The starting design is a nanobody that sits against a patch of helices and loops on its target, an NADPH-dependent FMN reductase-like domain-containing protein. It uses all three CDR loops and part of its framework.

Target sequence: MSSIVRNSGNAARKSILILSASQYLSGRPISEVVKADWVKDKARDIADKFDNVGFTVDPTNVPETLECLQKTIQGNAWDGVIFGWCTRGRVEFTVLFEKMVSVVFRQASVQPELKIMFCEGPQDLVQTTRRNFAV

Starting nanobody: QVQLQESGGGLVQPGGSLRLSCAASGSISDSYTMGWYRQAPGKQREPVAISYSDGSLFYAEPVKGRFTISRDNAQNKVYLQMNSLKPEDTAVYYCWLFDGELGTSSWGQGTQVTVSS

In silico complex, binder last:
């Protein structure tokens, strides 16, 4: 479902959880989506400040996805959560999006500094991150 | 409750064609997406082709140009025309429906497609 990468010796890095249905709705694994955005030249000045961890949203198994999301968001000290474009760019996924927001919002009530972020379109992870963190 | 019934699978030689059909019945909202996923032995289920509620389409890269999804909204059916079949297409093909008002998925039982000489 997701992976965590940590860089030893650098305690300043922010941990960002990225929620995306891209694997199931467009055939692109979240690891490819994250890598493609963050290797661009315009990301270079801030890339070393963030640990990006993808969470695969599986619209074909919503109860299990929500359960896994709950465990994942509780299982690490996240600095931010990005909602990817796949679930908010098409109206038929609005209820799924709402259910995921509810899971994340409950965690934000016990982590008030958690940044909740939304992509404005595809390939928008870097800009979404940049506008929400002082970097 | 939505019931999905697939048909049209079978054994075919490389280069051949098959047409899969899926009929959806039961309580279906006005906003839904239908499509096809497949699962080969020892692999995870993956999307093949999706017909979104707005009429836009998705095709997985290995099937582009060979497979065509079409949809009959009046009858709540989706079809997958599979041409130029390859052994790599061998899998169980599952019909899938996502109900936009409920935020839930339904699956068919699957239909086997086997491509071998």
């Amino acid at each position: 479902m997701s992976s965590i990468v940590r860089n030893s010796g650098n305690a300043a890095r922010k941990s960002i959880l990225i929620l995306s249905a891209s694997q199931y709705l467009s055939g692109r694994p979240i690891s490819e989506v994250v890598k493609a955005d963050w290797v661009k030249d315009k990301a270079r000045d801030i890339a070393d400040k963030f640990d990006n961890v993808g969470f695969t949203v599986d619209p074909t198994n919503v109860p299990e996805t929500l359960e896994c999301l709950q465990k994942t968001i509780q299982g690490n000290a996240w600095d931010g959560v990005i909602f990817g474009w796949c679930t908010r760019g098409r109206v038929e996924f609005t209820v799924l999006f709402e259910k995921m927001v509810s899971v994340v919002f409950r965690q934000a009530s016990v982590q008030p500094e958690l940044k909740i972020m939304f992509c404005e379109g595809p390939q928008d992870l870097v800009q979404t991150t940049r506008r929400n963190f002082a970097v | 409750q939505v019931q999905l019934q697939e048909s049209g699978g079978g054994l075919v030689q490389p280069g051949g064609s098959l047409r899969l059909s899926c009929a959806a019945s039961g309580s279906i909202s006005d906003s839904y997406t239908m499509g096809w996923y497949r699962q080969a032995p020892g692999k995870q289920r993956e999307p093949v082709a999706i017909s979104y509620s707005d009429g836009s389409l998705f095709y997985a890269e290995p099937v582009k140009g060979r497979f065509t999804i079409s949809r009959d909204n009046a009858q709540n059916k989706v079809y997958l025309q599979m041409n130029s079949l390859k052994p790599e297409d061998t899998a169980v093909y599952y019909c899938w429906l996502f109900d936009g008002e409920l935020g839930t998925s339904s699956w068919g039982q699957g239909t086997q497609v086997t491509v071998s000489s």

All structures and binding changes here are computed predictions, not measurements. Residues are numbered sequentially along each chain, rather than by an antibody scheme, and substitutions are always in the binder.

The binder's T33 and S53 hydrogen bond to target E92, and its S56 to target R90. Binder Y52 rests against target R90 and F93, while binder F98 lies among target P59, F93 and L96. The binder's Y37, W96, S105 and W107 gather around target T60, and its P47, I50 and F58 cover the target stretch from Y24 to S26. This design is the first baseline, the design from which a variant is made and against which it is judged.

## T33R, W96L and G103W

What happens when T33R in CDR1 is combined with W96L and G103W in CDR3? Predicted affinity is much lower, and the variant has no reliable placement on the target. In the baseline, T33 hydrogen bonds to target E92, W96 lies against target T60, and G103 skims target V62, V95 and K99. Arginine might have paired with the glutamate, but two bulky additions and a lost ring may disrupt the fit. The baseline stays.

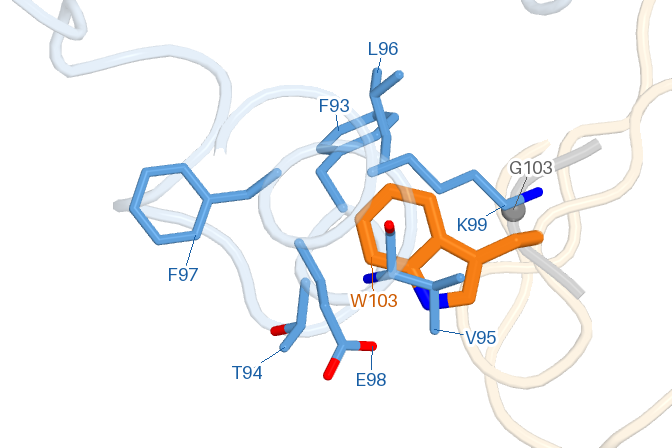
G103W laid onto the baseline's pose near target V95, L96 and K99, with the old side chain gray, the new one orange and target residues blue. Throughout, dashed lines are the polar contacts of just the one model drawn; the text follows the consensus of the predictions, so the two can differ.

## F98E and G100R

How does CDR3 respond to two charged residues, F98E and G100R? Predicted affinity falls sharply, with no dependable pose to inspect. F98 had covered target P59, F93 and L96, a nonpolar surface where a glutamate would probably be costly to bury. G100 only grazed target E92 and V95, but arginine there may contribute to the loss by altering the loop.

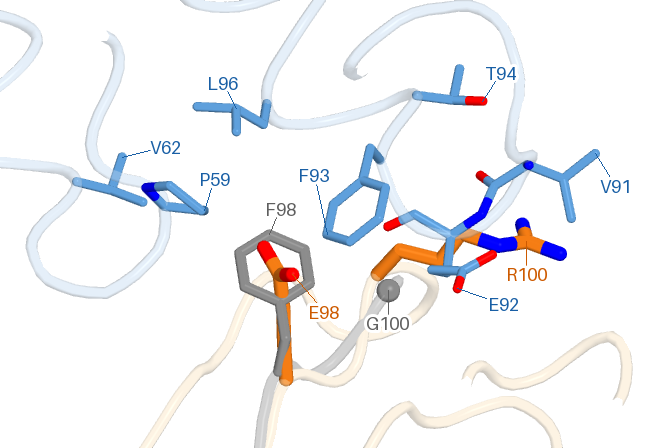
F98E and G100R laid onto the baseline's pose beside target P59, E92, F93 and L96.

## L102T and G103A

What about the neighbouring CDR3 substitutions L102T and G103A? Predicted affinity is higher, and both enter the baseline. Alanine's methyl group settles against target V95 and L96, which glycine could not cover. Meanwhile, the backbone hydrogen bond from L102 to target K99 disappears, and T102 has no lasting contact. The added nonpolar packing is a plausible reason for the gain, though the two effects are not separated.

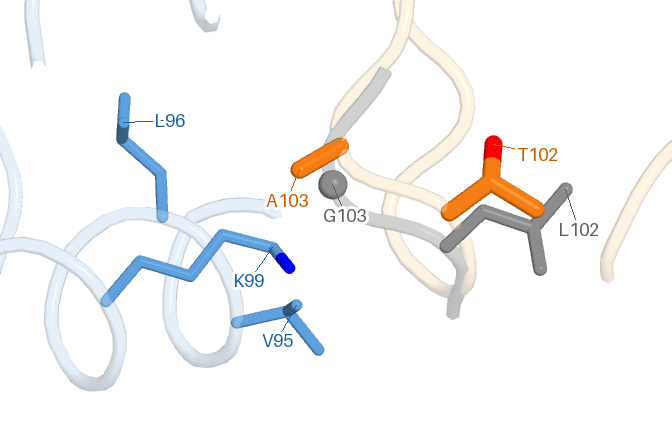
G103A and L102T with target V95, L96 and K99.

## S31L, T33V and L57T

Which way do S31L and T33V in CDR1, with L57T in CDR2, move the design? They raise predicted affinity, and all three are carried forward. L31 lies against target V91 and E92, which serine hardly reached. V33 trades threonine's hydrogen bond to target E92 for packing against it, while position 57 makes no stable contact either way.

Elsewhere, binder Y52 gains contact with target E92 but loses its hydrogen bond to the backbone of target L25, a residue that binder F58 now touches. Closer packing may outweigh the lost bonds.

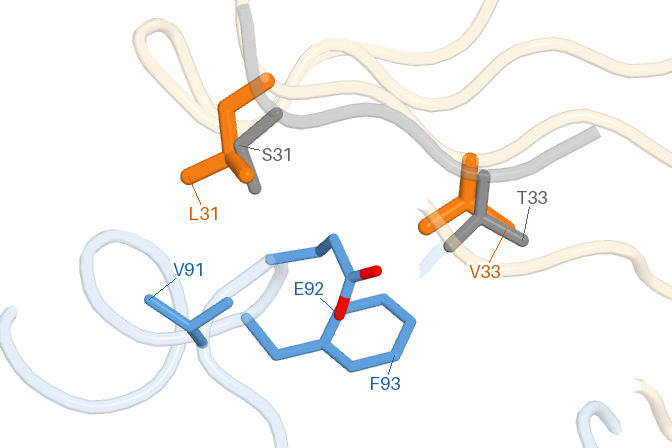
S31L and T33V with target V91, E92 and F93.

## Y52F and S105I

What follows from removing two hydroxyl groups, through Y52F in CDR2 and S105I in CDR3? The variant has lower predicted affinity. F52 keeps tyrosine's contact with target R90 but gives up target E92 and F93. I105 packs against target P59 and T60, yet cannot make serine's hydrogen bond to the proline's backbone. Either loss could be responsible, and neither substitution is kept.

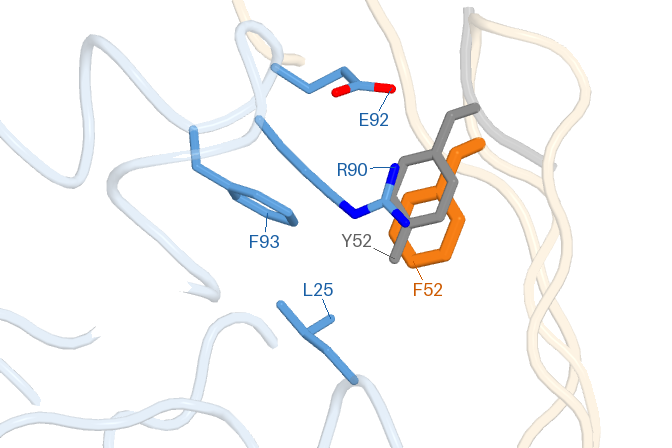
Y52F with target L25, R90, E92 and F93.

## Y52F, S53R and D54G

How does Y52F fare alongside its CDR2 neighbours S53R and D54G? Predicted affinity is lower than the baseline's. F52 loses contact with target E92. R53 keeps the backbone hydrogen bond to that glutamate, but serine's side-chain bond is gone and no salt bridge replaces it. G54 gives up aspartate's faint contacts, and binder L31 also slips off target E92. Together these changes suggest a poorer fit around the glutamate.

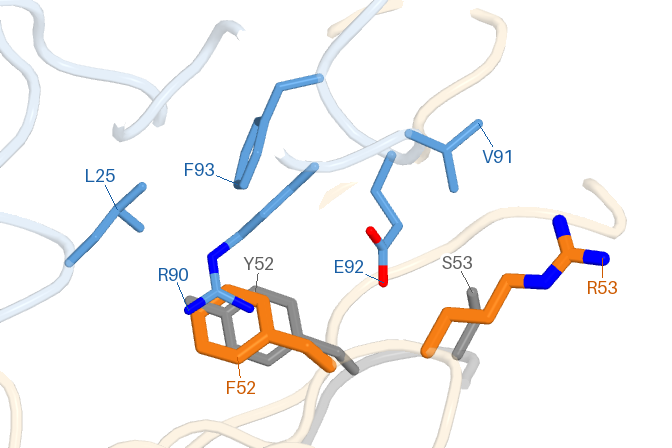
Y52F and S53R with target R90, V91, E92 and F93.

## V33Y, F98H and A103V

What is the effect of V33Y in CDR1 with F98H and A103V in CDR3? Predicted affinity drops steeply. Y33 adds contact with target F93, and V103 with target V62. However, H98 only brushes target P59, where phenylalanine covered target P59, F93 and L96, and binder Y52 loses target F93. The new contacts apparently cannot make up for what is lost around the smaller, more polar ring.

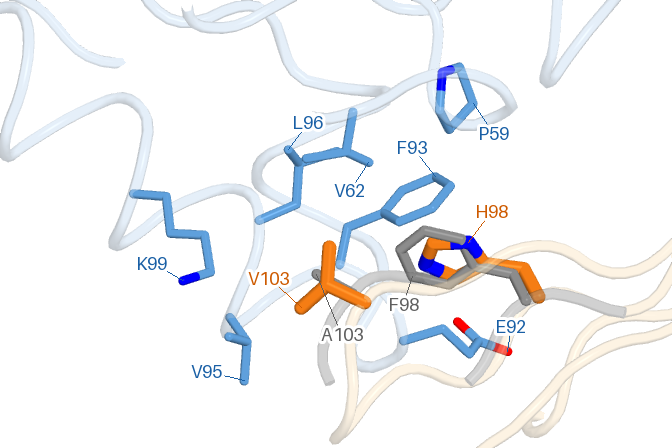
A103V and F98H with target P59, V62, F93, V95 and L96.

## V33T and G100R

What if V33T restores the original threonine while G100R adds a charge to CDR3? The result is much lower predicted affinity. T33 hydrogen bonds to target E92 again, and R100 leans against that glutamate without forming a salt bridge, while binder L31 loses its contact there. Arginine may crowd the site or reshape the loop, but the contacts alone do not explain so large a fall.

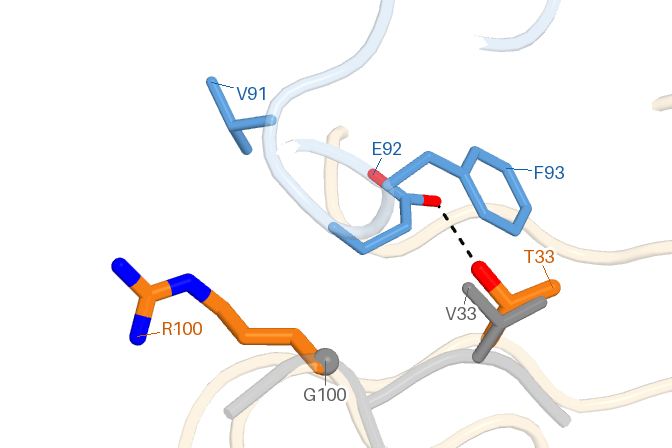
G100R and V33T with target V91, E92 and F93.

## F58Y, F98R and G100D

Where does F58Y in CDR2 lead when joined by F98R and G100D in CDR3? Predicted affinity is far lower, and the complex is too uncertain to read new contacts from. The baseline's F58 rests on target L25 and S26, and its F98 on the nonpolar patch around target F93. A charge facing that patch is a likely problem, although the added hydroxyl and the lost glycine may also matter.

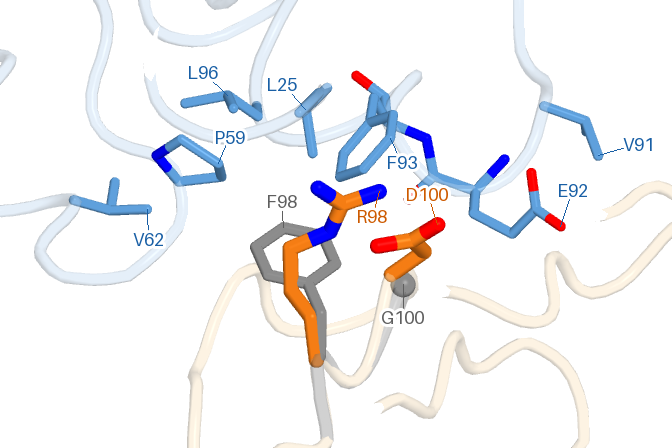
F98R and G100D laid onto the baseline's pose near target P59, E92, F93 and L96.

## Y52K and A103M

How do two long, flexible side chains perform, Y52K in CDR2 and A103M in CDR3? Predicted affinity goes down. K52 loses tyrosine's packing on target E92 and F93 and brings a positive charge close to target R90. M103 keeps alanine's contacts with target V95, L96 and K99 and extends to target V62. Charge repulsion and the missing ring probably outweigh any benefit from that reach.

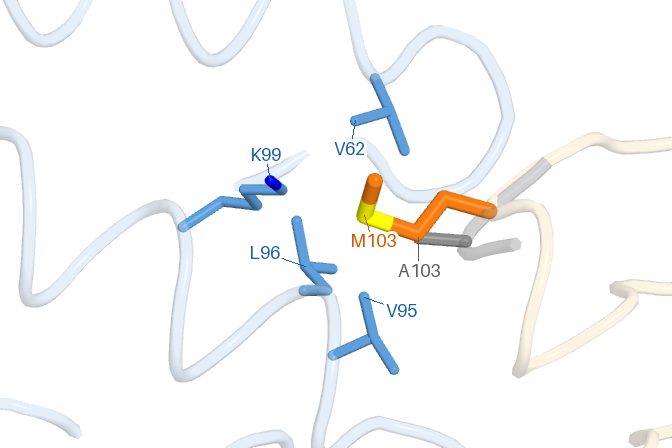
A103M with target V62, V95, L96 and K99.

## V33N and F98Y

What comes of adding polar groups through V33N in CDR1 and F98Y in CDR3? Predicted affinity is much lower, and the nanobody adopts a different pose. Where V33 touched target E92, N33 hydrogen bonds to the backbone of target S26. Y98 lies on target L25 and S26, away from phenylalanine's former partners. The shift suggests that the original arrangement accommodates one or both polar groups poorly.

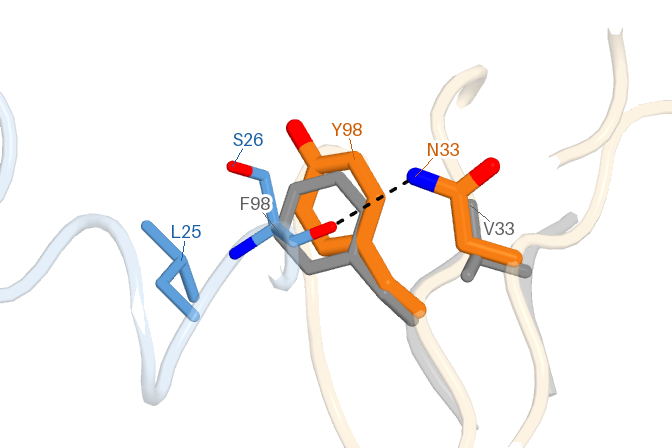
F98Y and V33N near target L25 and S26, with the baseline binder laid onto the variant's pose.

## Y52D and F98W

How does the design take Y52D in CDR2 together with F98W in CDR3? A large drop in predicted affinity follows, and no convincing pose emerges. Aspartate could in principle pair with target R90, but it lacks the ring that spanned target R90, E92 and F93. Tryptophan remains aromatic, yet may be too large for the space among target P59, F93 and L96.

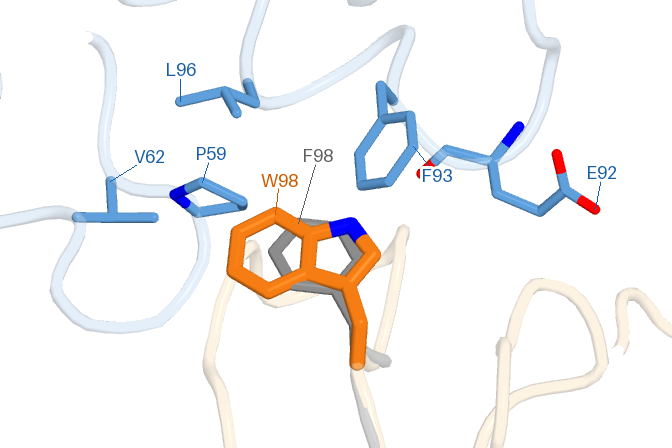
F98W laid onto the baseline's pose among target P59, V62, F93 and L96.

## F58W and G100F

What does extra aromatic surface do, as F58W in CDR2 and G100F in CDR3? It leaves predicted affinity far lower and the binder's placement unresolved. F58 already met target L25 and S26, and G100 lay just within reach of target E92 and V95. There may be too little room at either site, or CDR3 may need glycine's backbone flexibility.

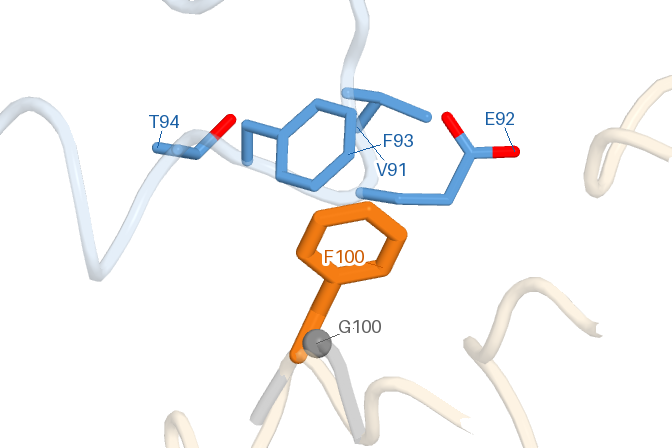
G100F laid onto the baseline's pose beside target V91, E92, F93 and T94.

## I50F and W96Q

What happens with I50F in CDR2 and W96Q in CDR3? Predicted affinity falls far below the baseline's, without a trustworthy pose. I50 had touched target L25, and W96 had offered a broad ring to target T60. Phenylalanine may crowd the first contact, while the smaller, polar glutamine may leave the second poorly covered.

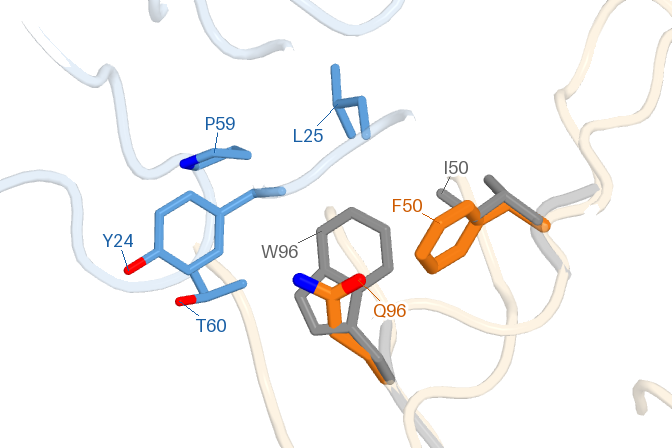
W96Q and I50F laid onto the baseline's pose with target Y24, L25, P59 and T60.

## L31S and A103G

What if L31S in CDR1 and A103G in CDR3 bring back two starting residues? Predicted affinity is lower, so leucine and alanine stay. S31 only grazes target E92, where leucine packed on target V91 and E92. G103 replaces alanine's packing on target V95, L96 and K99 with glancing contacts. This supports a contribution from at least one of the two nonpolar side chains, without showing which.

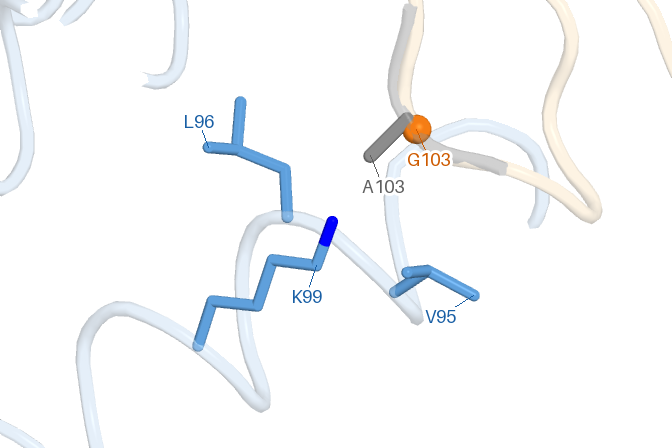
A103G with target V95, L96 and K99.

## Y32R and F58L

How do Y32R in CDR1 and F58L in CDR2 compare with the baseline? Predicted affinity is higher, and both are kept. R32, like tyrosine, scarcely reaches target E92, and L58 retains phenylalanine's contacts with target L25 and S26. Elsewhere, binder V33, Y37 and P47 gain packing on target F93, T60 and L25 respectively, while binder I50 loses target L25. The interface may settle more closely, but contacts at the substituted positions do not explain the gain.

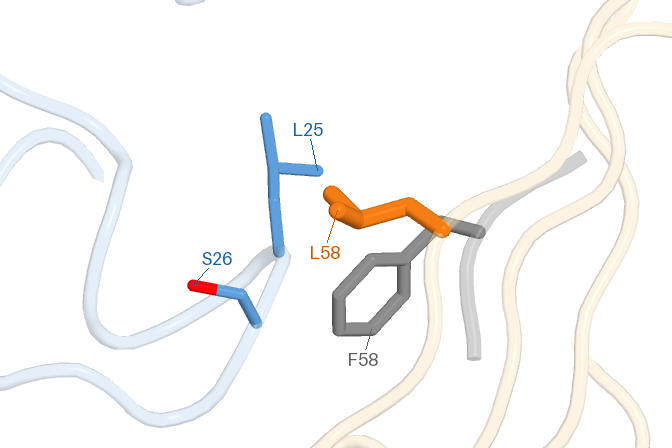
F58L with target L25 and S26.

## The resulting design

The best design carries S31L, Y32R, T33V, L57T, F58L, L102T and G103A. Its predicted affinity is much higher than the starting nanobody's, and its interface is modelled with confidence.

Final sequence: QVQLQESGGGLVQPGGSLRLSCAASGSISDLRVMGWYRQAPGKQREPVAISYSDGSTLYAEPVKGRFTISRDNAQNKVYLQMNSLKPEDTAVYYCWLFDGETATSSWGQGTQVTVSS

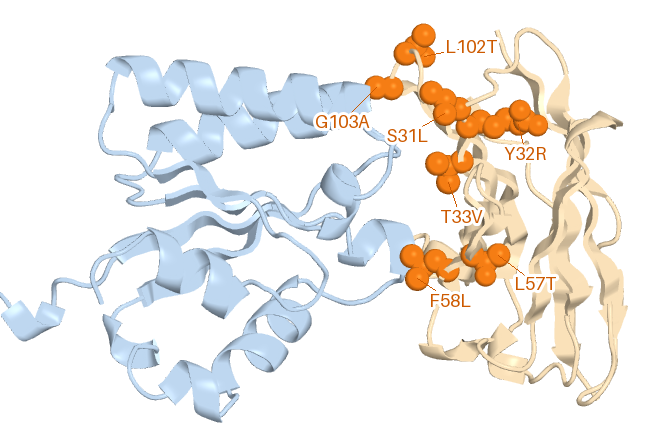
The whole final complex, with the target pale blue, the binder pale orange and side chains that differ from the start as orange spheres.

## What this target wants

Every variant combines substitutions, so preferences at single positions are inferences. Around target R90 and E92, the predictions favor packing alongside short polar side chains. Binder V33 and Y52 supply the packing, S53 and S56 supply hydrogen bonds, and D54 forms a salt bridge with target R90 in the final model. Leucine at binder position 31 may help, though it is not among that model's main contacts.

Around target P59, T60 and F93, they favor the binder's aromatic W96, F98 and W107, with S105 hydrogen bonding to the target backbone. A small nonpolar alanine at binder position 103 suits target V95 and L96. Along target Y24 to G27, binder P47 and L58 provide nonpolar cover, and Y37 adds a hydrogen bond.

The predictions argue most strongly against replacing binder F98, even with another aromatic residue, or disturbing W96 or G100: every variant that does so has much lower predicted affinity. They also disfavor giving up binder Y52, placing a positive charge beside target R90, and putting polar or bulky side chains at binder position 33.